Scientist: How does a small helical binder cover a greasy patch while also satisfying the acidic side chains and loop backbone around it? That is the problem at this site on an Hpt domain-containing protein from Jannaschia.

The target sequence is: MTETLTLPAKTEAVEFDHDVLADLCSLHGAEIETFLTEYLLHIGRLIDRTARLLRQGDVARLERTCLDLAELSRTIGMRTVTQAAHAVRDAIAAEDPAALAACGARLVRLGHPAAIETWTVRTATTA

The starting minibinder, 83 residues long, is: SIRWFVFRILLEFRLSEIAERLSDDQRRRLRAFLERLERRPDERPDEIIDRILEFLREEFGLSDEALAPLIDLRDRYRRRRRQ

This is the structural model for those sequences.
């Protein structure tokens, strides 16, 4: 990160699991670019939907959308998004409006196009 | 964009394969080169890969066999350009 010295490390990185991605590359071969692109586009659409559902207060659809989001992101090893989607679901189950607002805002920030430079690939041993 | 991010992921994996066979000094020099590598306006993925290939050939003397993972990726993106 070559950000200014006045920015603390508050920008949360989206981390991808190296071993999951390596397995997908082996499995899909020449089709891996299409596979990842379609998954990431779908994930992006789901995050946009979570933003709308948060504004609308549609908790039931929000919970289902975050469940779908967690499954898709897990499939491509997108650990940070998987965890964030589950955090939203946990806040819904706890009936905690403050936690829901905070977890929802986090999830939306993780998927913002400006955050793409924070996206990294990590091995478990470097966490 | 999403397509550019996917390209960066795939590039990182192909570079990691090559880097496993480099010395520590070569890895540091490659990292420094990549950190200074700027995307030019309208530059396509295959053109970025061509610049990286030029660096690896000229600075480290790598053969096409050693560069195969990266050449394969470049060729895939180049074919899409022709369509």
């Amino acid at each position: 990160m070559t950000e200014t010295l006045t920015l603390p490390a508050k920008t949360e990185a989206v981390e991808f699991d190296h071993d999951v991605l390596a397995d997908l590359c082996s499995l899909h071969g020449a089709e891996i670019e299409t596979f990842l692109t379609e998954y990431l586009l779908h994930i992006g659409r789901l995050i946009d939907r979570t933003a709308r559902l948060l504004r609308q207060g549609d908790v039931a659809r929000l919970e289902r959308t975050c469940l779908d989001l967690a499954e898709l992101s897990r499939t491509i090893g997108m650990r940070t998004v998987t965890q964030a989607a589950h955090a939203v679901r946990d806040a819904i189950a706890a009936e905690d409006p403050a936690a829901l607002a905070a977890c929802g805002a986090r999830l939306v920030r993780l998927g913002h196009p400006a955050a793409i430079e924070t996206w990294t690939v990590r091995t478990a041993t470097t966490a | 964009s999403i397509r550019w991010f996917v390209f960066r992921i795939l590039l990182e994996f192909r570079l990691s394969e090559i880097a496993e066979r480099l010395s520590d000094d070569q890895r540091r020099r490659l990292r420094a080169f990549l950190e200074r590598l700027e995307r030019r306006p309208d530059e396509r993925p295959d053109e970025i890969i061509d610049r990286i290939l030029e660096f690896l050939r000229e600075e480290f003397g790598l053969s096409d066999e050693a560069l195969a993972p990266l050449i394969d990726l470049r060729d895939r993106y180049r074919r899409r350009r022709r369509q």

Colleague: The structures and outcomes here are all computed predictions, judged at the binding interface rather than measured. The binder's first helix supplies most of the starting contacts. Its Ile2 lies against target Thr37, Leu40 and Leu41, its Phe5 against target Phe16, Leu40 and Trp119, and its Val6, Ile9, Leu10 and Phe13 continue the nonpolar stripe. From the fourth helix, binder Arg80 forms a salt bridge with target Glu33. Every mutation is in the binder, and each mutant is compared with the baseline, the best design so far.

Scientist: What happens with phenylalanine in place of Ile2 and alanine in place of Glu12?

Colleague: The calculation strongly disfavors the pair, and no reliable binding mode emerges. A ring may fit poorly where isoleucine meets the target helix, but the mutant also loses a glutamate that grazes target Val121, so the blame cannot be assigned.

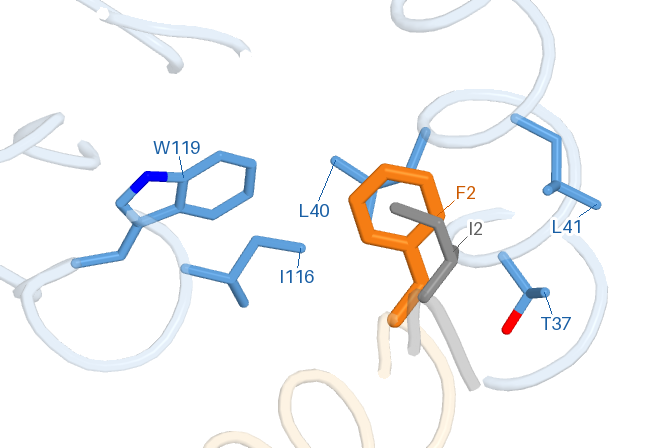
Phenylalanine (orange) in place of binder Ile2 (gray), with target Thr37, Leu40, Leu41, Ile116 and Trp119 in blue. Dashes in these pictures mark polar contacts in a single prediction; a bond that most other predictions lack is treated as absent in the text.

Scientist: And proline in place of Ile2?

Colleague: Predicted affinity decreases. Proline keeps target Leu41 but loses Thr37 and Leu40, probably because its compact ring lacks the reach. A new hydrogen bond from binder Tyr77 to target Glu33 does not make up the difference.

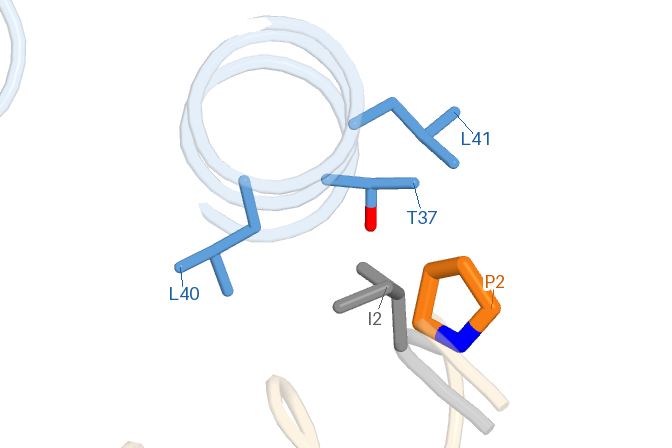
Proline in place of binder Ile2, beside target Thr37, Leu40 and Leu41.

Scientist: What about leucine in place of Ile2, with phenylalanine in place of Tyr77?

Colleague: That is expected to hurt badly, and the binder cannot be placed with confidence. Leucine moves the side chain's branch point, while phenylalanine removes a fourth-helix hydroxyl from a residue close to target Glu33. Both mutations look conservative, and there are no dependable contacts to explain the loss.

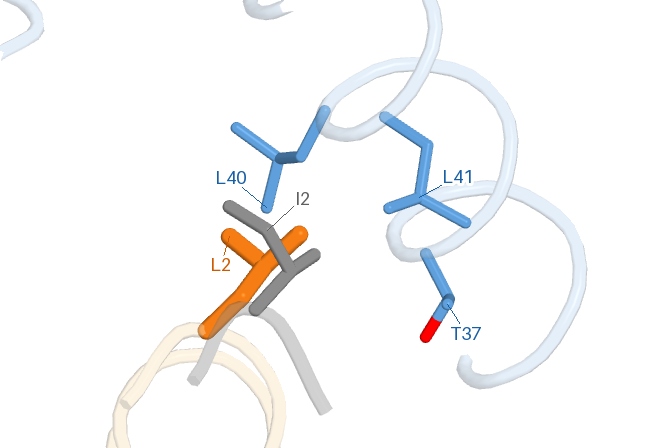
Leucine in place of binder Ile2, with target Thr37, Leu40 and Leu41.

Scientist: Methionine in place of Ile2 and valine in place of Arg8?

Colleague: This mutant underperforms in silico. Methionine retains isoleucine's partners, and valine meets target Thr120, whereas arginine only brushes target Ile116 and Glu117. The binder shifts, however, and despite gains elsewhere its Phe5 leaves target Phe16 and its Arg76 leaves target Ala30. That rearrangement may be the cost.

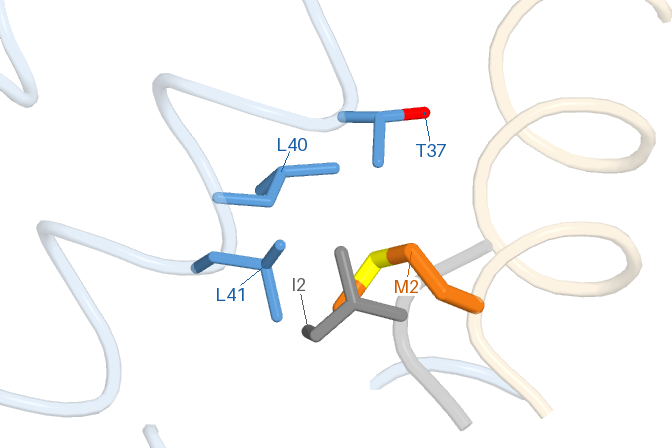
Methionine in place of binder Ile2, near target Thr37, Leu40 and Leu41.

Scientist: How does tryptophan in place of Ile2 fare?

Colleague: It is predicted to destabilize the complex severely, leaving no trustworthy pose. Here the effect belongs to position 2 alone. The broad indole presumably cannot reproduce the fit of a compact, branched isoleucine against target Thr37, Leu40 and Leu41.

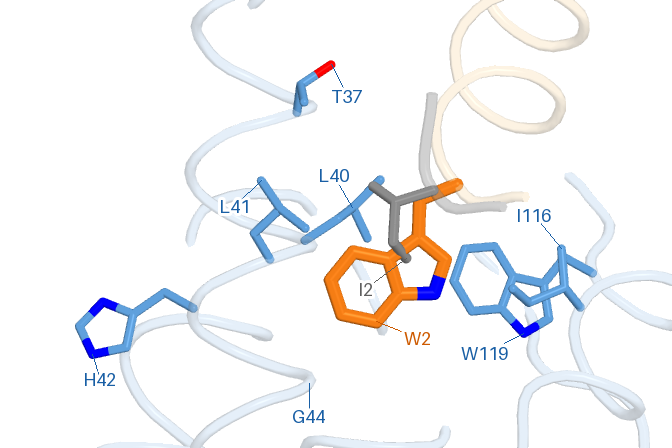
Tryptophan in place of binder Ile2, among target residues including Thr37, Leu40, Leu41 and Trp119.

Scientist: Farther along that helix, what does serine in place of Phe13 do?

Colleague: It lowers predicted affinity. The phenyl ring covers target His18, Leu21 and Ala22, while serine scarcely reaches His18. A small polar side chain likely leaves too much of that surface exposed.

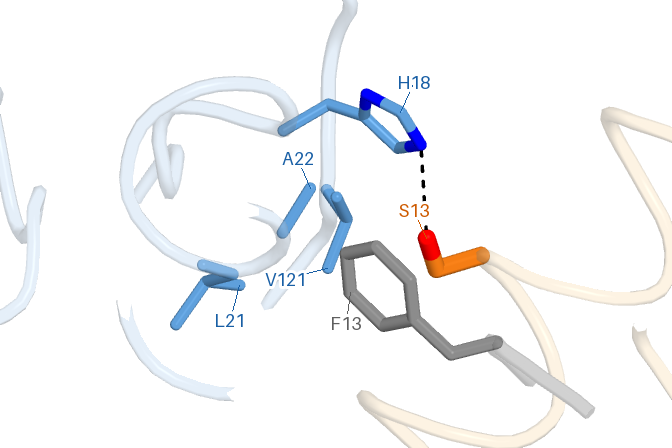
Serine in place of binder Phe13, with target His18, Leu21, Ala22 and Val121.

Scientist: Suppose we have histidine in place of Phe5 and alanine in place of Leu10.

Colleague: The mutant underperforms by a wide margin in silico, with no convincing bound arrangement. Histidine brings polarity to a nonpolar contact, and alanine removes most of the side chain that rests on target Ile32 and Glu33. Either or both could be responsible.

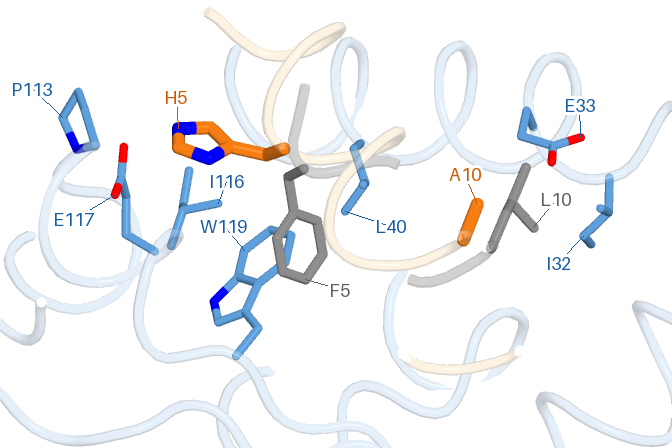
Histidine in place of binder Phe5 and alanine in place of Leu10, with target residues including Ile32, Glu33, Leu40 and Trp119.

Scientist: And isoleucine in place of Phe5, with phenylalanine in place of Val6?

Colleague: These are heavily disfavored by the calculation, and the pose is uncertain. Valine sits against target Glu33 and Leu36, where a ring might crowd the helices, but that effect cannot be separated from the reshaping of position 5.

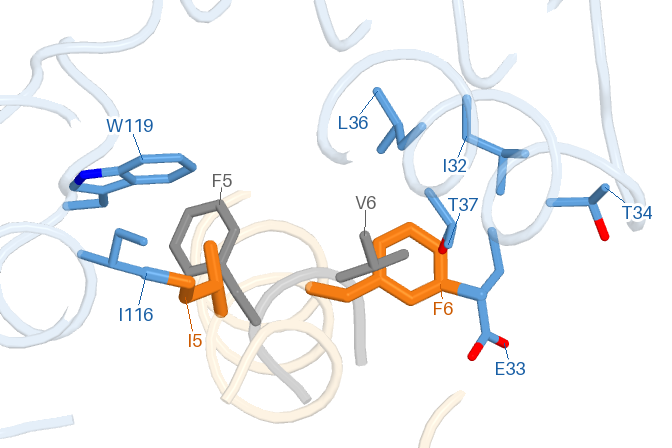
Phenylalanine in place of binder Val6 and isoleucine in place of Phe5, with target residues including Glu33, Leu36, Thr37 and Trp119.

Scientist: What of leucine in place of Arg3 and proline in place of Leu10?

Colleague: Predicted affinity falls sharply, and no dependable complex appears. Proline has no backbone amide hydrogen, so in mid-helix it may distort the main binding element. Replacing the arginine that lies on target Thr37 could also contribute.

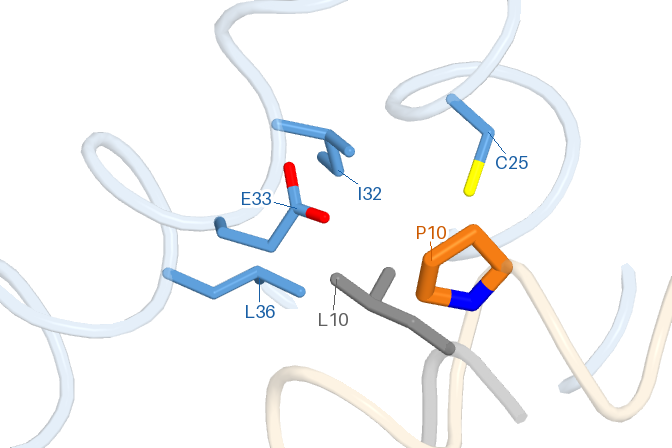
Proline in place of binder Leu10, near target Cys25, Ile32, Glu33 and Leu36.

Scientist: How about tryptophan in place of Ser1 and lysine in place of Arg8?

Colleague: Together they are expected to hurt. At the binder's tip, tryptophan settles on target Ile116, which serine only skims, and lysine hydrogen-bonds to the backbone of target Glu117 and Trp119. These apparent gains do not explain the result.

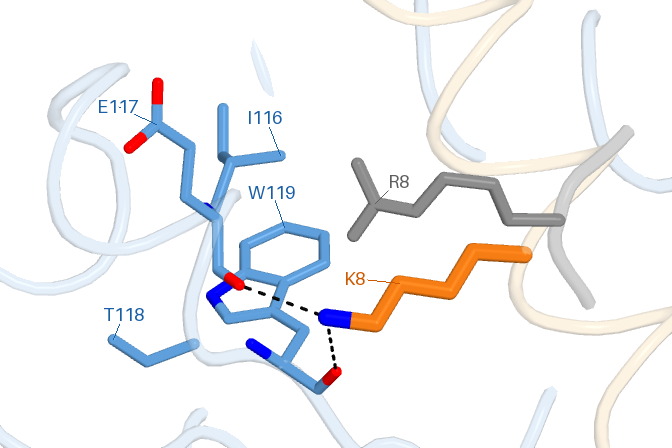
Lysine in place of binder Arg8, beside target Ile116, Glu117, Thr118 and Trp119.

Scientist: Glutamate in place of Ile2, together with leucine in place of Phe5?

Colleague: The combination is predicted to destabilize the complex. The binder shifts, glutamate retains only target Leu41, and leucine keeps target Leu40 and Trp119 while trading Phe16 for Ile116. A charge beside the target's leucines is a plausible penalty, though neither mutation is isolated.

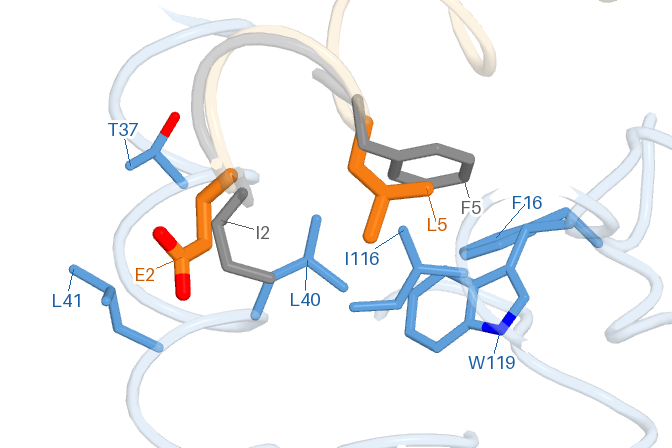
Leucine in place of binder Phe5 and glutamate in place of Ile2, with target Phe16, Thr37, Leu40, Leu41, Ile116 and Trp119.

Scientist: What does phenylalanine in place of Arg3 do?

Colleague: Predicted affinity is essentially unchanged. The ring gives up arginine's contact with target Thr37 and only grazes target Glu33, which gains a hydrogen bond from binder Tyr77. These differences may cancel, and the starting design remains the baseline.

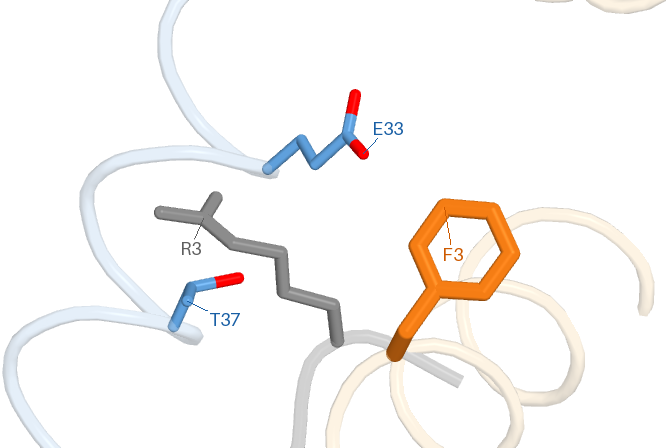
Phenylalanine in place of binder Arg3, near target Glu33 and Thr37.

Scientist: And glutamine in place of Glu12, with leucine in place of Arg76?

Colleague: The calculation favors this mutant, so both mutations enter the baseline. Where glutamate hardly reaches target Val121, glutamine hydrogen-bonds to its backbone and leans on target Thr123. On the fourth helix, leucine preserves the contact with target Ala30, a nonpolar partner it may suit. Binder Arg3 also gains a salt bridge to target Glu33, and binder Ile9 and Leu10 reach target Phe16 and Leu36, respectively. Engaging the loop plausibly helps, but the credit belongs to the pair.

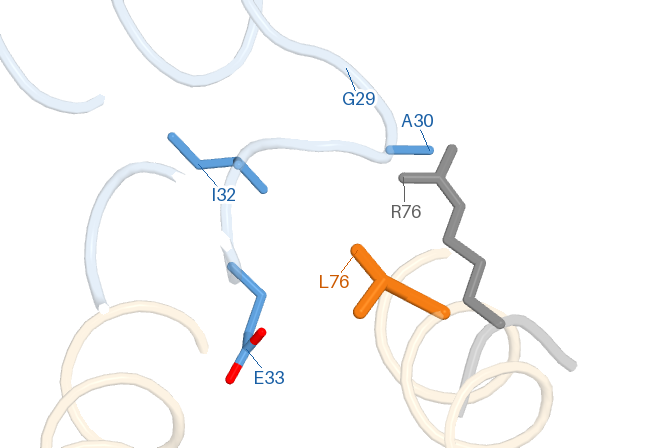
Leucine in place of binder Arg76, with target Gly29, Ala30, Ile32 and Glu33.

Scientist: On that baseline, what about tryptophan in place of Leu10?

Colleague: It is expected to hurt greatly, and the binder has no credible placement. Leucine nestles against target Ile32, Glu33 and Leu36, and the rigid indole probably has the wrong shape for that space. The mutants carrying alanine or proline here are also consistent with a need for leucine's fit.

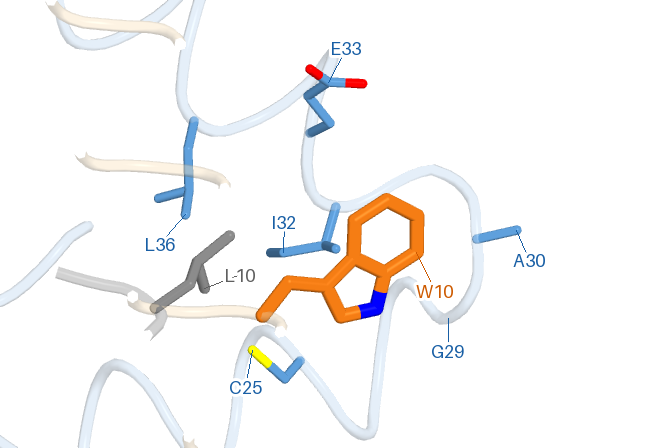
Tryptophan in place of binder Leu10, among target residues including Cys25, Ile32, Glu33 and Leu36.

Scientist: Leucine in place of Arg8?

Colleague: It performs about equally in silico and is not kept. In this baseline, arginine hydrogen-bonds to the backbone of target Trp119. Leucine instead makes nonpolar contact with target Ile116 and Val121, while binder Phe5 loses target Phe16. The exchange appears roughly even.

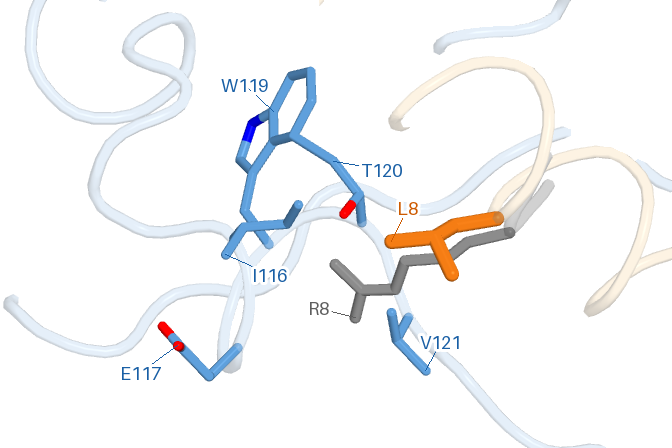
Leucine in place of binder Arg8, beside target Ile116, Glu117, Trp119, Thr120 and Val121.

Scientist: In the second helix, what follows from methionine in place of Arg31?

Colleague: The calculation shows little preference, so arginine stays. Neither side chain makes lasting contact with the target in this pose, which probably explains why removing the charge matters so little.

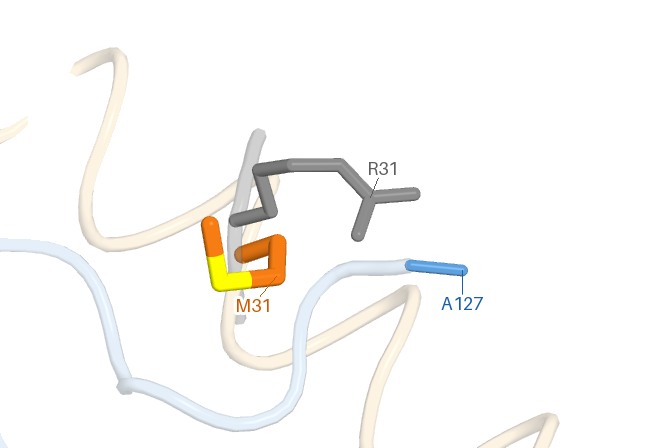
Methionine in place of binder Arg31, with target Ala127.

Scientist: What about aspartate in place of Gln12 and leucine in place of Phe60?

Colleague: Predicted affinity increases, and both are carried forward. Aspartate exchanges glutamine's hydrogen bond to target Val121 for bonds to the backbone and side chain of target Thr123, while resting against Val121 and Arg122. A short carboxylate may be well placed to accept from the loop's amide and hydroxyl groups. Binder Ser16 meanwhile loses a hydrogen bond to target His18. Position 60, in the third helix, has no persistent target contact before or after, but an indirect contribution remains possible.

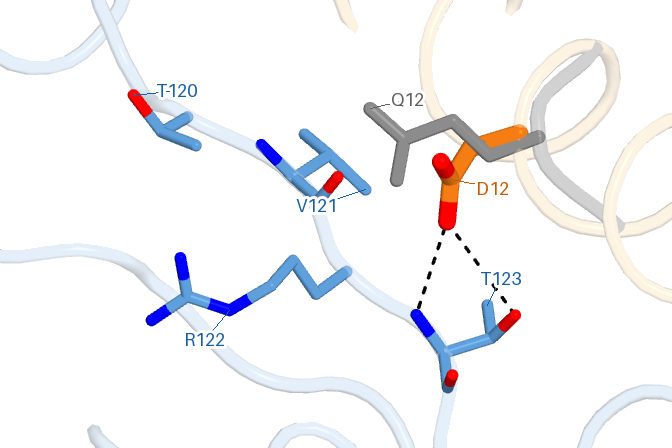
Aspartate in place of binder Gln12, with target Thr120, Val121, Arg122 and Thr123.

Scientist: And glutamine in place of Phe5?

Colleague: This mutation is predicted to stabilize the complex and joins the baseline. Phenylalanine contacts target Phe16, Leu40, Ile116, Trp119 and Val121, whereas glutamine touches just Pro113, so local packing does not explain the gain. The pose also moves. Binder Arg8 switches its hydrogen bond from the backbone of target Trp119 to that of Glu117 and lies against both residues, while binder Leu10 loses target Glu33 and binder Asp12 loses target Val121. Glutamine may permit a better overall fit to the loop in this background. The earlier mutants at position 5 each carry a second mutation, so they do not show that the ring is required.

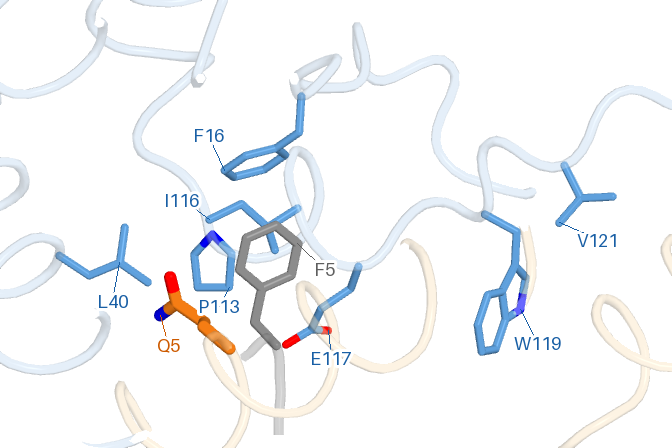
Glutamine in place of binder Phe5, among target Phe16, Leu40, Pro113, Ile116, Glu117, Trp119 and Val121.

Scientist: Which design comes out best overall?

Colleague: The one with glutamine in place of Phe5, aspartate in place of Glu12, leucine in place of Phe60 and leucine in place of Arg76. It far outperforms the start in silico, and its interface is predicted with confidence.

Its sequence is: SIRWQVFRILLDFRLSEIAERLSDDQRRRLRAFLERLERRPDERPDEIIDRILEFLREELGLSDEALAPLIDLRDLYRRRRRQ

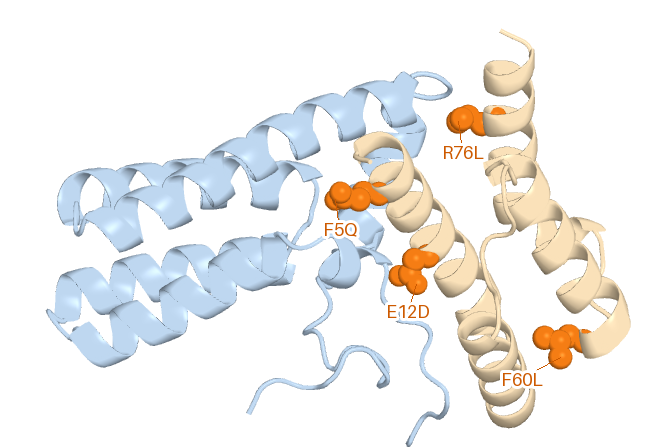
The whole final complex, with the target pale blue, the binder pale orange and side chains that differ from the start as orange spheres.

Scientist: So what does this target want from a binder?

Colleague: The predictions favor a closely fitted nonpolar stripe on the first helix. That means isoleucine at binder position 2 against target Thr37 and Leu41, valine at 6 and leucine at 10 around target Leu36, isoleucine at 9 against target Phe16 and Leu21, and an aromatic ring at 13 over target His18, Leu21, Ala22 and Cys25. At the edge, binder Arg3 and Arg80 pair with target Glu33, although Arg3 is replaceable in the starting design.

Toward the target's C-terminal loop, they favor polar side chains: glutamine at 5 and a hydrogen-bonding residue at 12, the latter supported only by paired mutations. In the final model, binder Asp12 bonds to target Thr120, and binder Arg8, Leu11, Leu15, Arg31 and Leu34 gather around target Trp119. Binder Asp24 and Arg27 reach target Thr125, so the second helix is part of this interface despite Arg31's earlier lack of contact.

The calculations argue against tryptophan at 2 or 10, proline at 2 and probably within the binding helix, and serine at 13. Every mutant that replaces Ile2 or Leu10 is disfavored, so the predictions support keeping those fits and exploring polar contacts along the loop.